Shaping a minibinder against a RepL domain protein

A tyrosine stands out at this site, on a helix just beyond a short strand and close to several hydrophobic side chains and arginines. The target is a plasmid replication protein RepL domain-containing protein from Alphaproteobacteria, possibly just one domain of it, and the binder has 67 residues. All structures and effects on binding described here come from computation, not experiment.

Target sequence: MSRRKHPGKPHKRDRGQYVGLPYAMLRHPAFMALSSDAVRVLIQMHLGFHGMNNGQISFSTRQAMQCLQSGSERAKRALDQLQVTGFIVCHAQSSFTMKTKKAREWEITFRPMPNGPPSHLWKKNDGSISATDGSQYGTDE

Starting binder: QSLYQRFIEAAVALMAVLRDIESNREEAERAKRRFIDLMERLPPDPDGSTEIVVRPDERYGRAMPRQ

Here is the predicted structure of the unmutated complex.
């Protein structure tokens, strides 16, 4: 039995956060080689993207642990896979030399930067880099 | 069988990858394999701007770092 929609419910102001994923990316071997952990982390990180803040998206290892319900090793592995495959770029490291702790800041490479188009760095990855092999070869030219 | 219906089916499969953190990894990887199979059966998008929209499972919380 299908659910009936309540009148007045589907406003454009739906509280849920939505993530659009480029169809061409989803078909690409680079995306298909990502682990399910990496896919989850990428999409959770994207919830922090607000259109003009790419390269400045705050996302910590603890947030990755929370979204994976895991310890730090799985979380770091997922973040590392996303970085080496070109889906995210770290723009700021955590700093302990300042009085305020600062989370790492990220670029999601299929989204525009404030000053330019998406870099799409993941397109250079032919899917040979996987989460299961830390001794992988880089992409040939 | 419309192209639109096939995109919805792929989005549902991707949502299954995203929702099942508390069950087990085998289910998440099985959902991912189903997603890949569906995507391989869809035509390319030569005009290049189509997106598949997903809504992450809110059970993971909004672990946003703003505070």
């Amino acid at each position: 039995m299908s659910r009936r929609k309540h009148p007045g419910k589907p406003h454009k102001r739906d509280r849920g956060q939505y993530v659009g994923l480029p169809y061409a990316m989803l078909r690409h071997p680079a995306f298909m080689a990502l682990s399910s952990d990496a896919v989850r982390v990428l999409i959770q990180m994207h919830l922090g993207f607000h259109g003009m803040n790419n390269g400045q998206i705050s996302f910590s290892t603890r947030q990755a642990m929370q979204c994976l319900q895991s310890g730090s090793e799985r979380a770091k592995r997922a973040l590392d896979q996303l970085q080496v495959t070109g889906f995210i770029v770290c723009h700021a490291q955590s700093s302990f030399t300042m009085k305020t702790k600062k989370a790492r800041e990220w670029e999601i490479t299929f989204r525009p930067m404030p000053n330019g188009p998406p870099s799409h760095l993941w397109k250079k990855n032919d899917g040979s880099i996987s989460a299961t092999d830390g001794s992988q070869y880089g992409t040939d030219e | 069988q419309s192209l639109y219906q096939r995109f919805i089916e792929a989005a549902v499969a991707l949502m299954a990858v995203l929702r099942d953190i508390e069950s087990n990894r085998e289910e998440a990887e099985r959902a991912k394999r189903r997603f890949i199979d569906l995507m391989e059966r869809l035509p390319p998008d030569p005009d290049g701007s189509t997106e598949i929209v997903v809504r992450p499972d809110e059970r993971y919380g909004r672990a946003m770092p703003r505070q």

That tyrosine is the target's Y23. In the starting model, the binder's two helices lie against the target's helices, while its first strand pairs with the target backbone from V19 to Y23. Each candidate makes its changes to the best binder design so far and is compared with it.

Problem. Evaluate how R55P together with M64R affects predicted binding.

Solution. The candidate probably underperforms the starting design, which stays. Binder R55, ending the first strand, forms a salt bridge with target D14 and rests against G16 and Y18. Proline has no charge and keeps none of these contacts. Position 64, on the second strand, has no steady hold on the target as either residue. The lost arginine contacts are a plausible cause, though the changes are not separated.

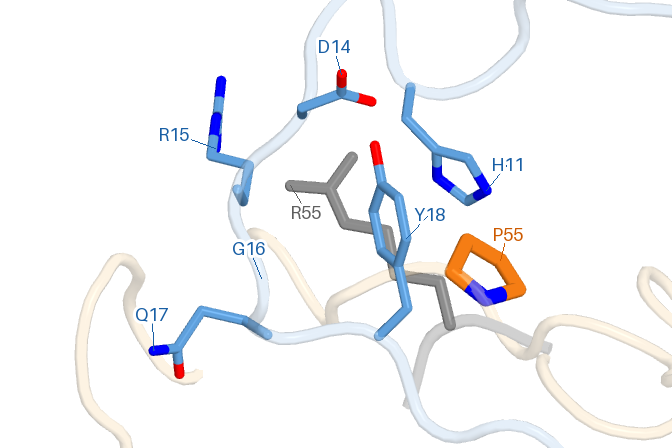
R55P near target D14, G16 and Y18, with the old side chain gray, the new one orange and target residues blue. Dashes in these pictures mark polar contacts in a single prediction; the text follows the consensus of the predictions, so the two can differ.

Problem. Is it true, as a colleague thinks, that L42E weakens predicted binding?

Solution. Yes, and by a wide margin, so it is dropped. Binder L42, in the loop after the second helix, leans on target Y23 and hydrogen-bonds through the backbone with R27. With glutamate, the complex cannot be modelled reliably. Despite the arginine nearby, this spot appears to need leucine's nonpolar surface against the tyrosine ring.

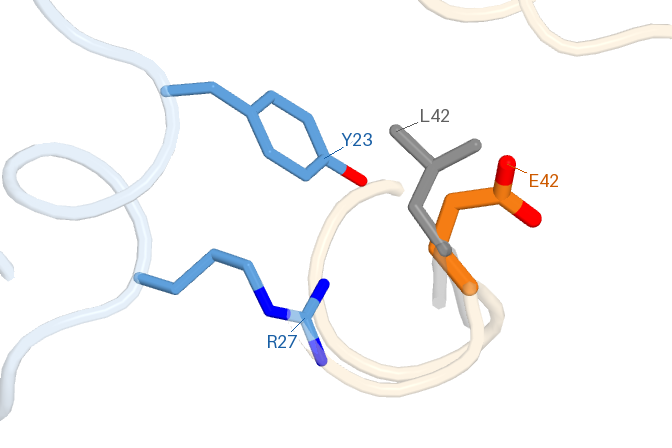
L42E beside target Y23 and R27.

Problem. Is V53F expected to enhance or reduce affinity?

Solution. It is expected to do neither, and valine stays. Binder V53, on the first strand, touches target Y18. Phenylalanine keeps that contact and also reaches H6 and G20. The position accepts a ring, but the extra contact brings no clear benefit.

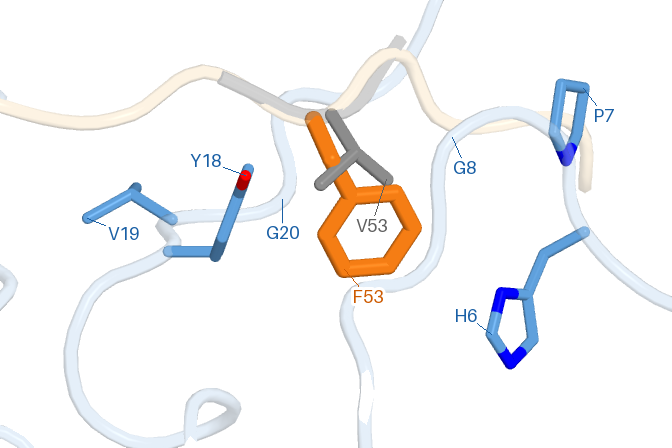
V53F among target H6, Y18 and G20.

Problem. How is predicted binding affected by I21V with L42K?

Solution. Negatively, and neither is kept. Binder I21, in the loop between the helices, lies against target R40, and valine is a carbon shorter. Lysine replaces the leucine at 42 that meets target Y23. The candidate's placement is too uncertain to give new contacts. Another charge at 42 is a reasonable suspect, but I21V may contribute.

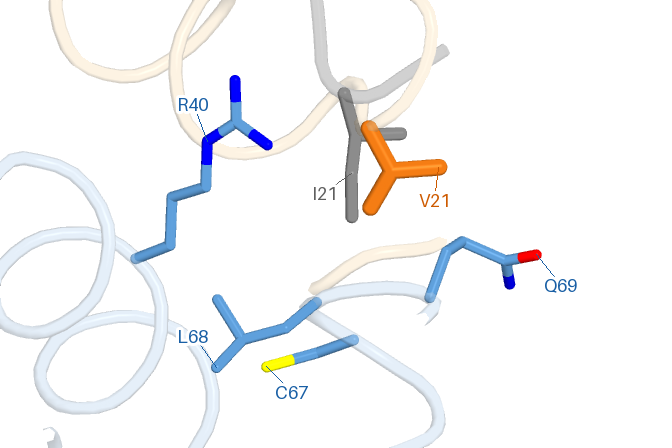
I21V near target R40, L68 and Q69, with the variant laid onto the earlier pose.

Problem. Evaluate how K32A affects predicted binding.

Solution. It probably outperforms the starting design by a large margin, and becomes the best design so far. Binder K32, on the second helix, hydrogen-bonds to the backbone of target M32 and L34. Alanine gives that up and nestles against target S36 and R40. The binder shifts: its L14 reaches target L21 and I43, and its V17 reaches I43, while its L18 leaves R40 and I43. A small, uncharged side chain likely lets the helix settle where a long one holds it off.

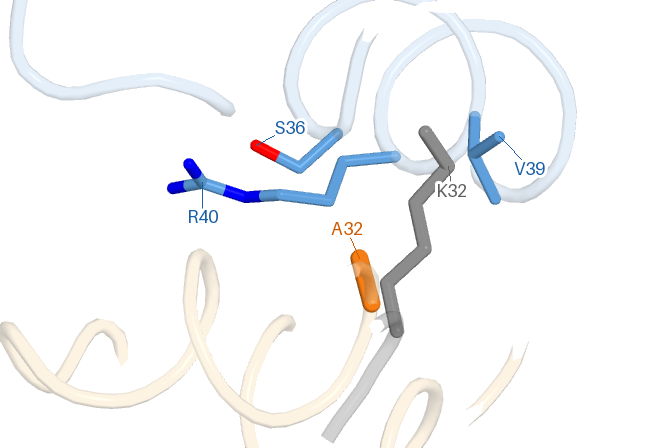
K32A by target S36, V39 and R40, with the old binder laid onto the new pose.

Problem. A colleague thinks R25A with V54I lowers predicted affinity. Is that so?

Solution. Yes, sharply, and both are discarded. Binder R25, on the second helix, has no steady target partner at this stage, whereas alanine touches target Q69 and makes a backbone hydrogen bond with it. On the strand, isoleucine at 54 keeps valine's backbone pairing with target V19. The binder moves, but the local contacts do not explain the drop.

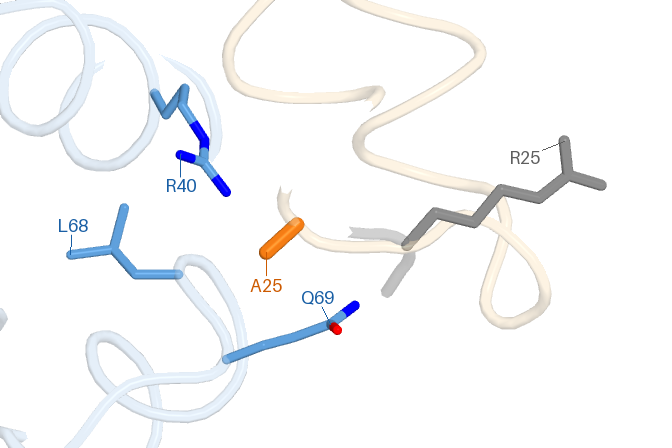
R25A near target R40, L68 and Q69, with the old binder laid onto the new pose.

Problem. Are I52V and R62Y together expected to enhance or reduce affinity?

Solution. They are expected to reduce it greatly, so the K32A design stands. Binder I52 pairs its backbone with target L21 and sets its side chain against Y23 and L26. Valine preserves the pairing but loses the side-chain contacts. On the second strand, R62 has no lasting target contact, and tyrosine only grazes target P10. The shorter residue at 52 may leave a hydrophobic gap, though it is not tested alone.

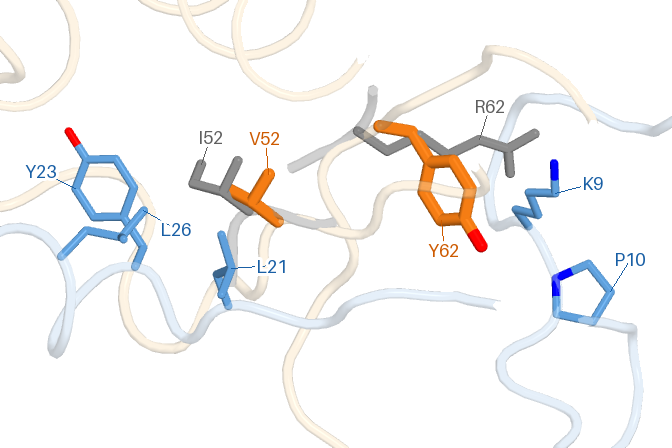
I52V and R62Y, with target P10, L21, Y23 and L26.

Problem. How is predicted binding affected by M39E?

Solution. Very negatively, and methionine stays. Binder M39, on the second helix, fits against target Y23, L26 and R27, with a backbone hydrogen bond to R27. The glutamate variant has no dependable modelled arrangement. Burying a carboxylate in this largely nonpolar patch probably costs more than the neighbouring arginine can repay.

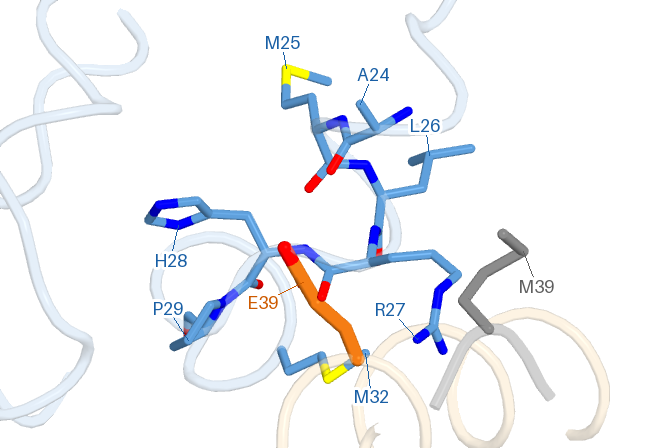
M39E near target L26, R27 and M32, with the variant laid onto the earlier pose.

Problem. Evaluate how P56A with M64R affects predicted binding.

Solution. The candidate probably falls far short of the best design so far, and is set aside. Binder P56, just past the first strand, touches target Q17 and L47. Alanine stays by Q17 and gains a backbone hydrogen bond to it, but loses L47. Position 64 again finds no partner. Proline's ring may supply hydrophobic contact and loop rigidity that the new bond cannot replace.

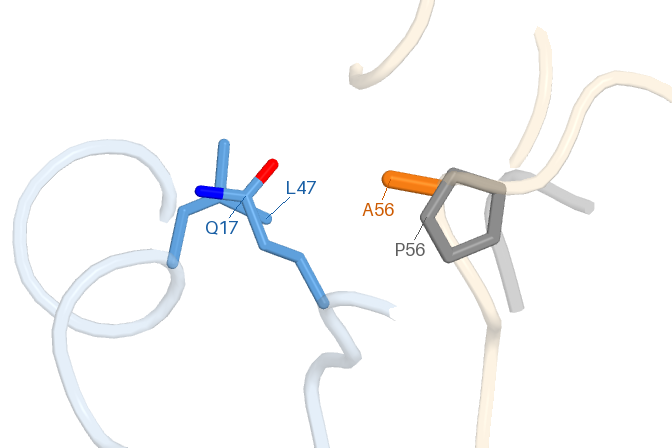
P56A with target Q17 and L47.

Problem. Is a colleague right that S49I with R62Y weakens predicted binding?

Solution. No, it is predicted to bind more strongly, and both changes are carried forward. Binder S49, in the loop before the first strand, has no stable target contact, while isoleucine rests on target Y23. Position 62 holds no steady contact before or after. Elsewhere, binder Y4 gains target Y23, binder F7 moves from Y23 to L26, and binder M15 meets target V19. More nonpolar cover for Y23 is an appealing explanation, but neither change can take sole credit.

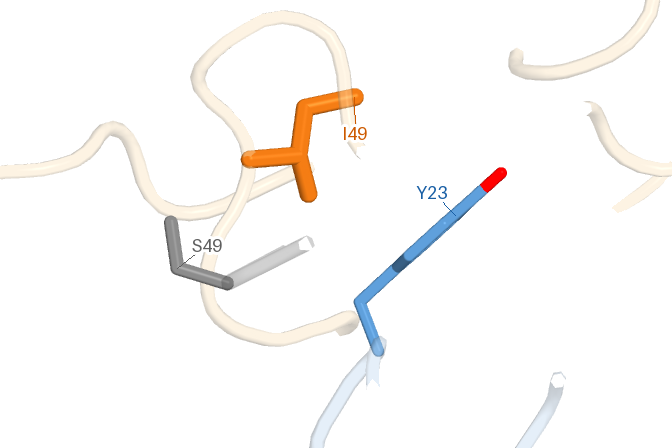
S49I beside target Y23, with the old binder laid onto the new pose.

Problem. Are N24T and M64R together expected to enhance or reduce affinity?

Solution. They are expected to enhance it, and both join the best design so far. Binder position 24, in the loop between the helices, only brushes target Q69 as either asparagine or threonine. Position 64 remains unengaged, and binder R25 loses a backbone hydrogen bond to Q69. These contacts do not account for the gain. M64R also appears in earlier candidates that fare worse, so its own effect is unresolved.

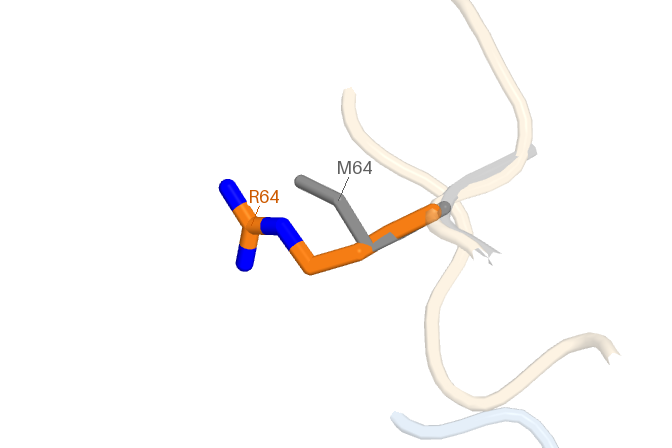
M64R, with no target residue close enough to be drawn.

Problem. How is predicted binding affected by V54Y with P56Y?

Solution. Very negatively, and neither is adopted. Binder V54 pairs its backbone with target V19, and binder P56 sits against target L47. With tyrosines at both, the model cannot place the binder with confidence. The bulky rings may crowd this end of the strand pairing.

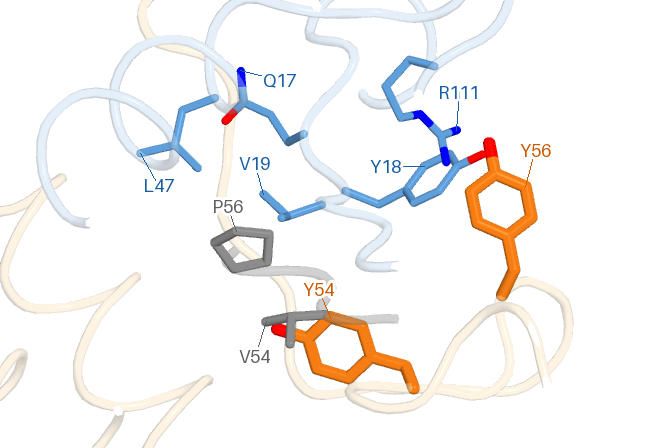
V54Y and P56Y near target Q17, V19 and L47, with the variant laid onto the earlier pose.

Problem. Evaluate how A32M affects predicted binding.

Solution. It probably underperforms the best design so far by a long way, so alanine stays. Binder A32 lies against target R40, while methionine reaches F31, S36 and V39 instead. The binder shifts, breaking the salt bridge from its E29 to target R74 and the contact of its M15 with target V19. Both lysine and methionine fare much worse than alanine here, which suggests that small size matters beyond the removal of charge.

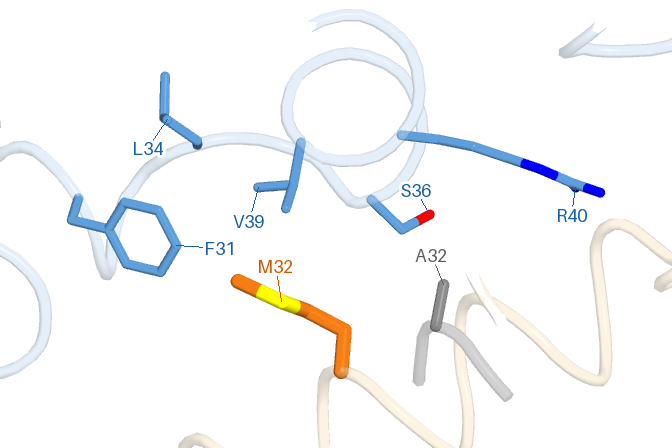
A32M among target F31, S36, V39 and R40.

Problem. A colleague expects R19Y with P56W to bind more poorly. Does the prediction agree?

Solution. Yes, emphatically, and both are rejected. Binder R19, on the first helix, just skims target L47, and tyrosine makes fuller contact with it. Tryptophan at 56, however, trades proline's contact with L47 for target Q17. Every replacement of P56 so far comes in a much poorer candidate, which points toward keeping proline, although each has a companion change.

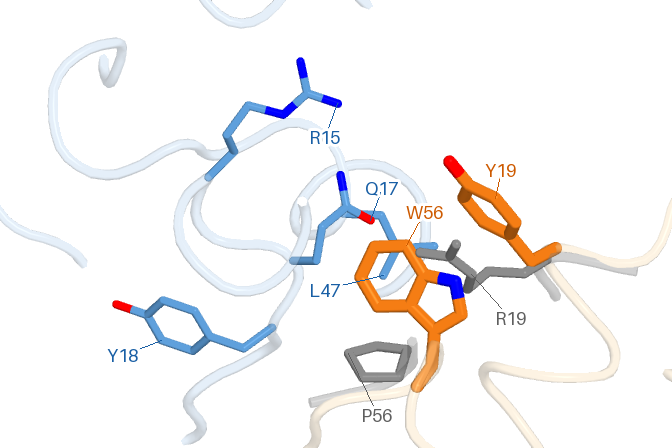
R19Y and P56W, with target Q17, Y18 and L47.

Problem. Are L18F and I52A together expected to enhance or reduce affinity?

Solution. They are expected to reduce it severely, and are not kept. Binder L18, on the first helix, meets target I43, while binder I52 pairs with target L21 and touches L26. No trustworthy complex emerges for the variant. Phenylalanine may be too large, and alanine may leave a cavity, as valine may at 52, but their effects cannot be separated.

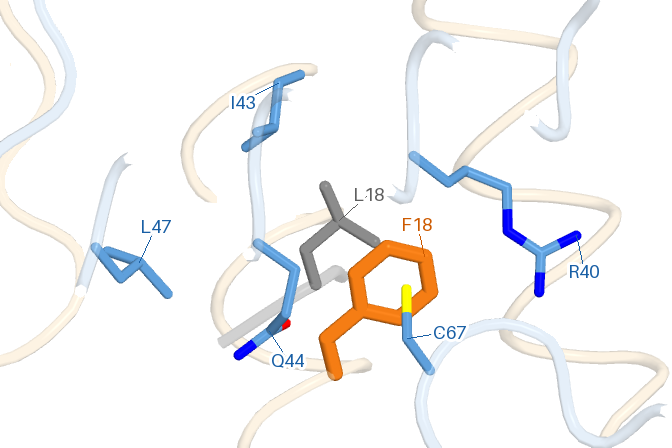
L18F near target R40, I43 and L47.

Problem. How is predicted binding affected by Y4E?

Solution. It isn't, really, and tyrosine is retained. Binder Y4, early in the first helix, touches target Y23, and glutamate lets that contact go. It therefore seems peripheral, perhaps because binder L42 and I49 also cover the ring.

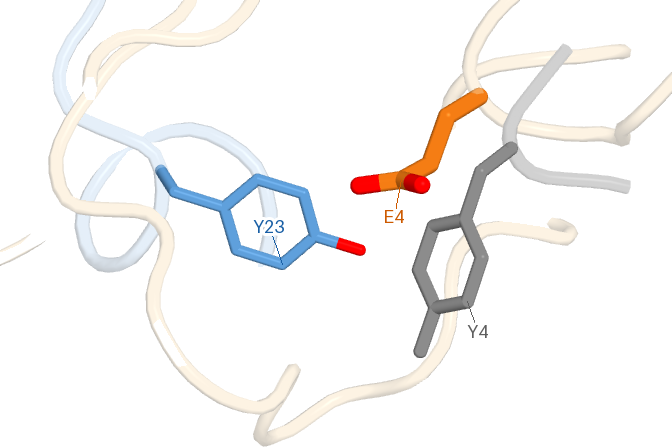
Y4E near target Y23.

Problem. Evaluate how M39F with L42I affects predicted binding.

Solution. The candidate probably does far worse than the best design so far, and is dropped. Binder M39 now contacts target L26, F31 and M32, and phenylalanine keeps L26 and F31 but loses M32. Isoleucine at 42 keeps leucine's contact with target Y23, and the backbone hydrogen bonds to R27 persist. Farther off, binder P56 leaves target L47, and binder E29 nears the like-charged target D37. Both replacements are hydrophobic, so shape may be at fault, at either position.

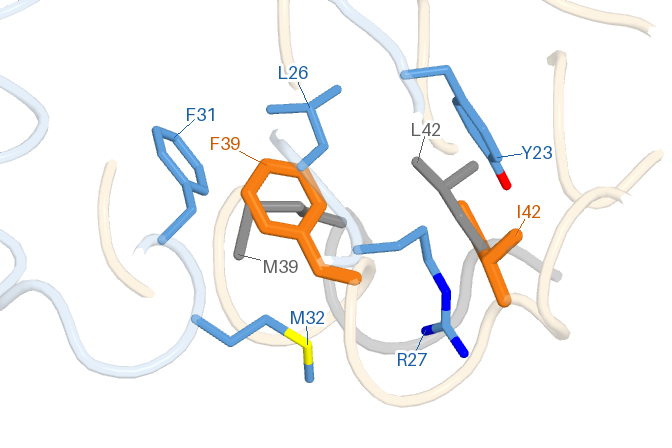
M39F and L42I, with target Y23, L26, R27, F31 and M32.

The best design overall carries K32A, S49I, R62Y, N24T and M64R. It is predicted to bind far better than the starting design, with a confidently modelled interface.

Final binder: QSLYQRFIEAAVALMAVLRDIESTREEAERAARRFIDLMERLPPDPDGITEIVVRPDERYGYARPRQ

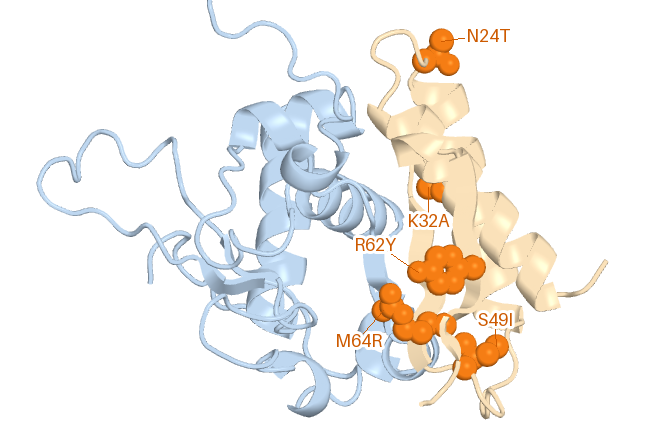
The final complex, with the target pale blue, the binder pale orange and the side chains that differ from the start as orange spheres.

For this target, the predictions favor a binder strand at positions 50 to 54 paired with the target backbone from V19 to Y23, flanked by well-fitted nonpolar side chains. Binder L42 and I49 cover target Y23, binder M39 and I52 meet target L26, and binder L18 and F35 meet target I43. The clearest single gain comes from small alanine at binder position 32, against target R40. With less certainty, the predictions also favor keeping binder R55 by target Y18 and binder P56 against target L47.

They disfavor long side chains at binder position 32 and charge at 39 or 42. Paired changes also caution against shortening I52, reshaping M39 and L42, or putting large rings at 54 and 56. Binder positions 4 and 53 appear more forgiving.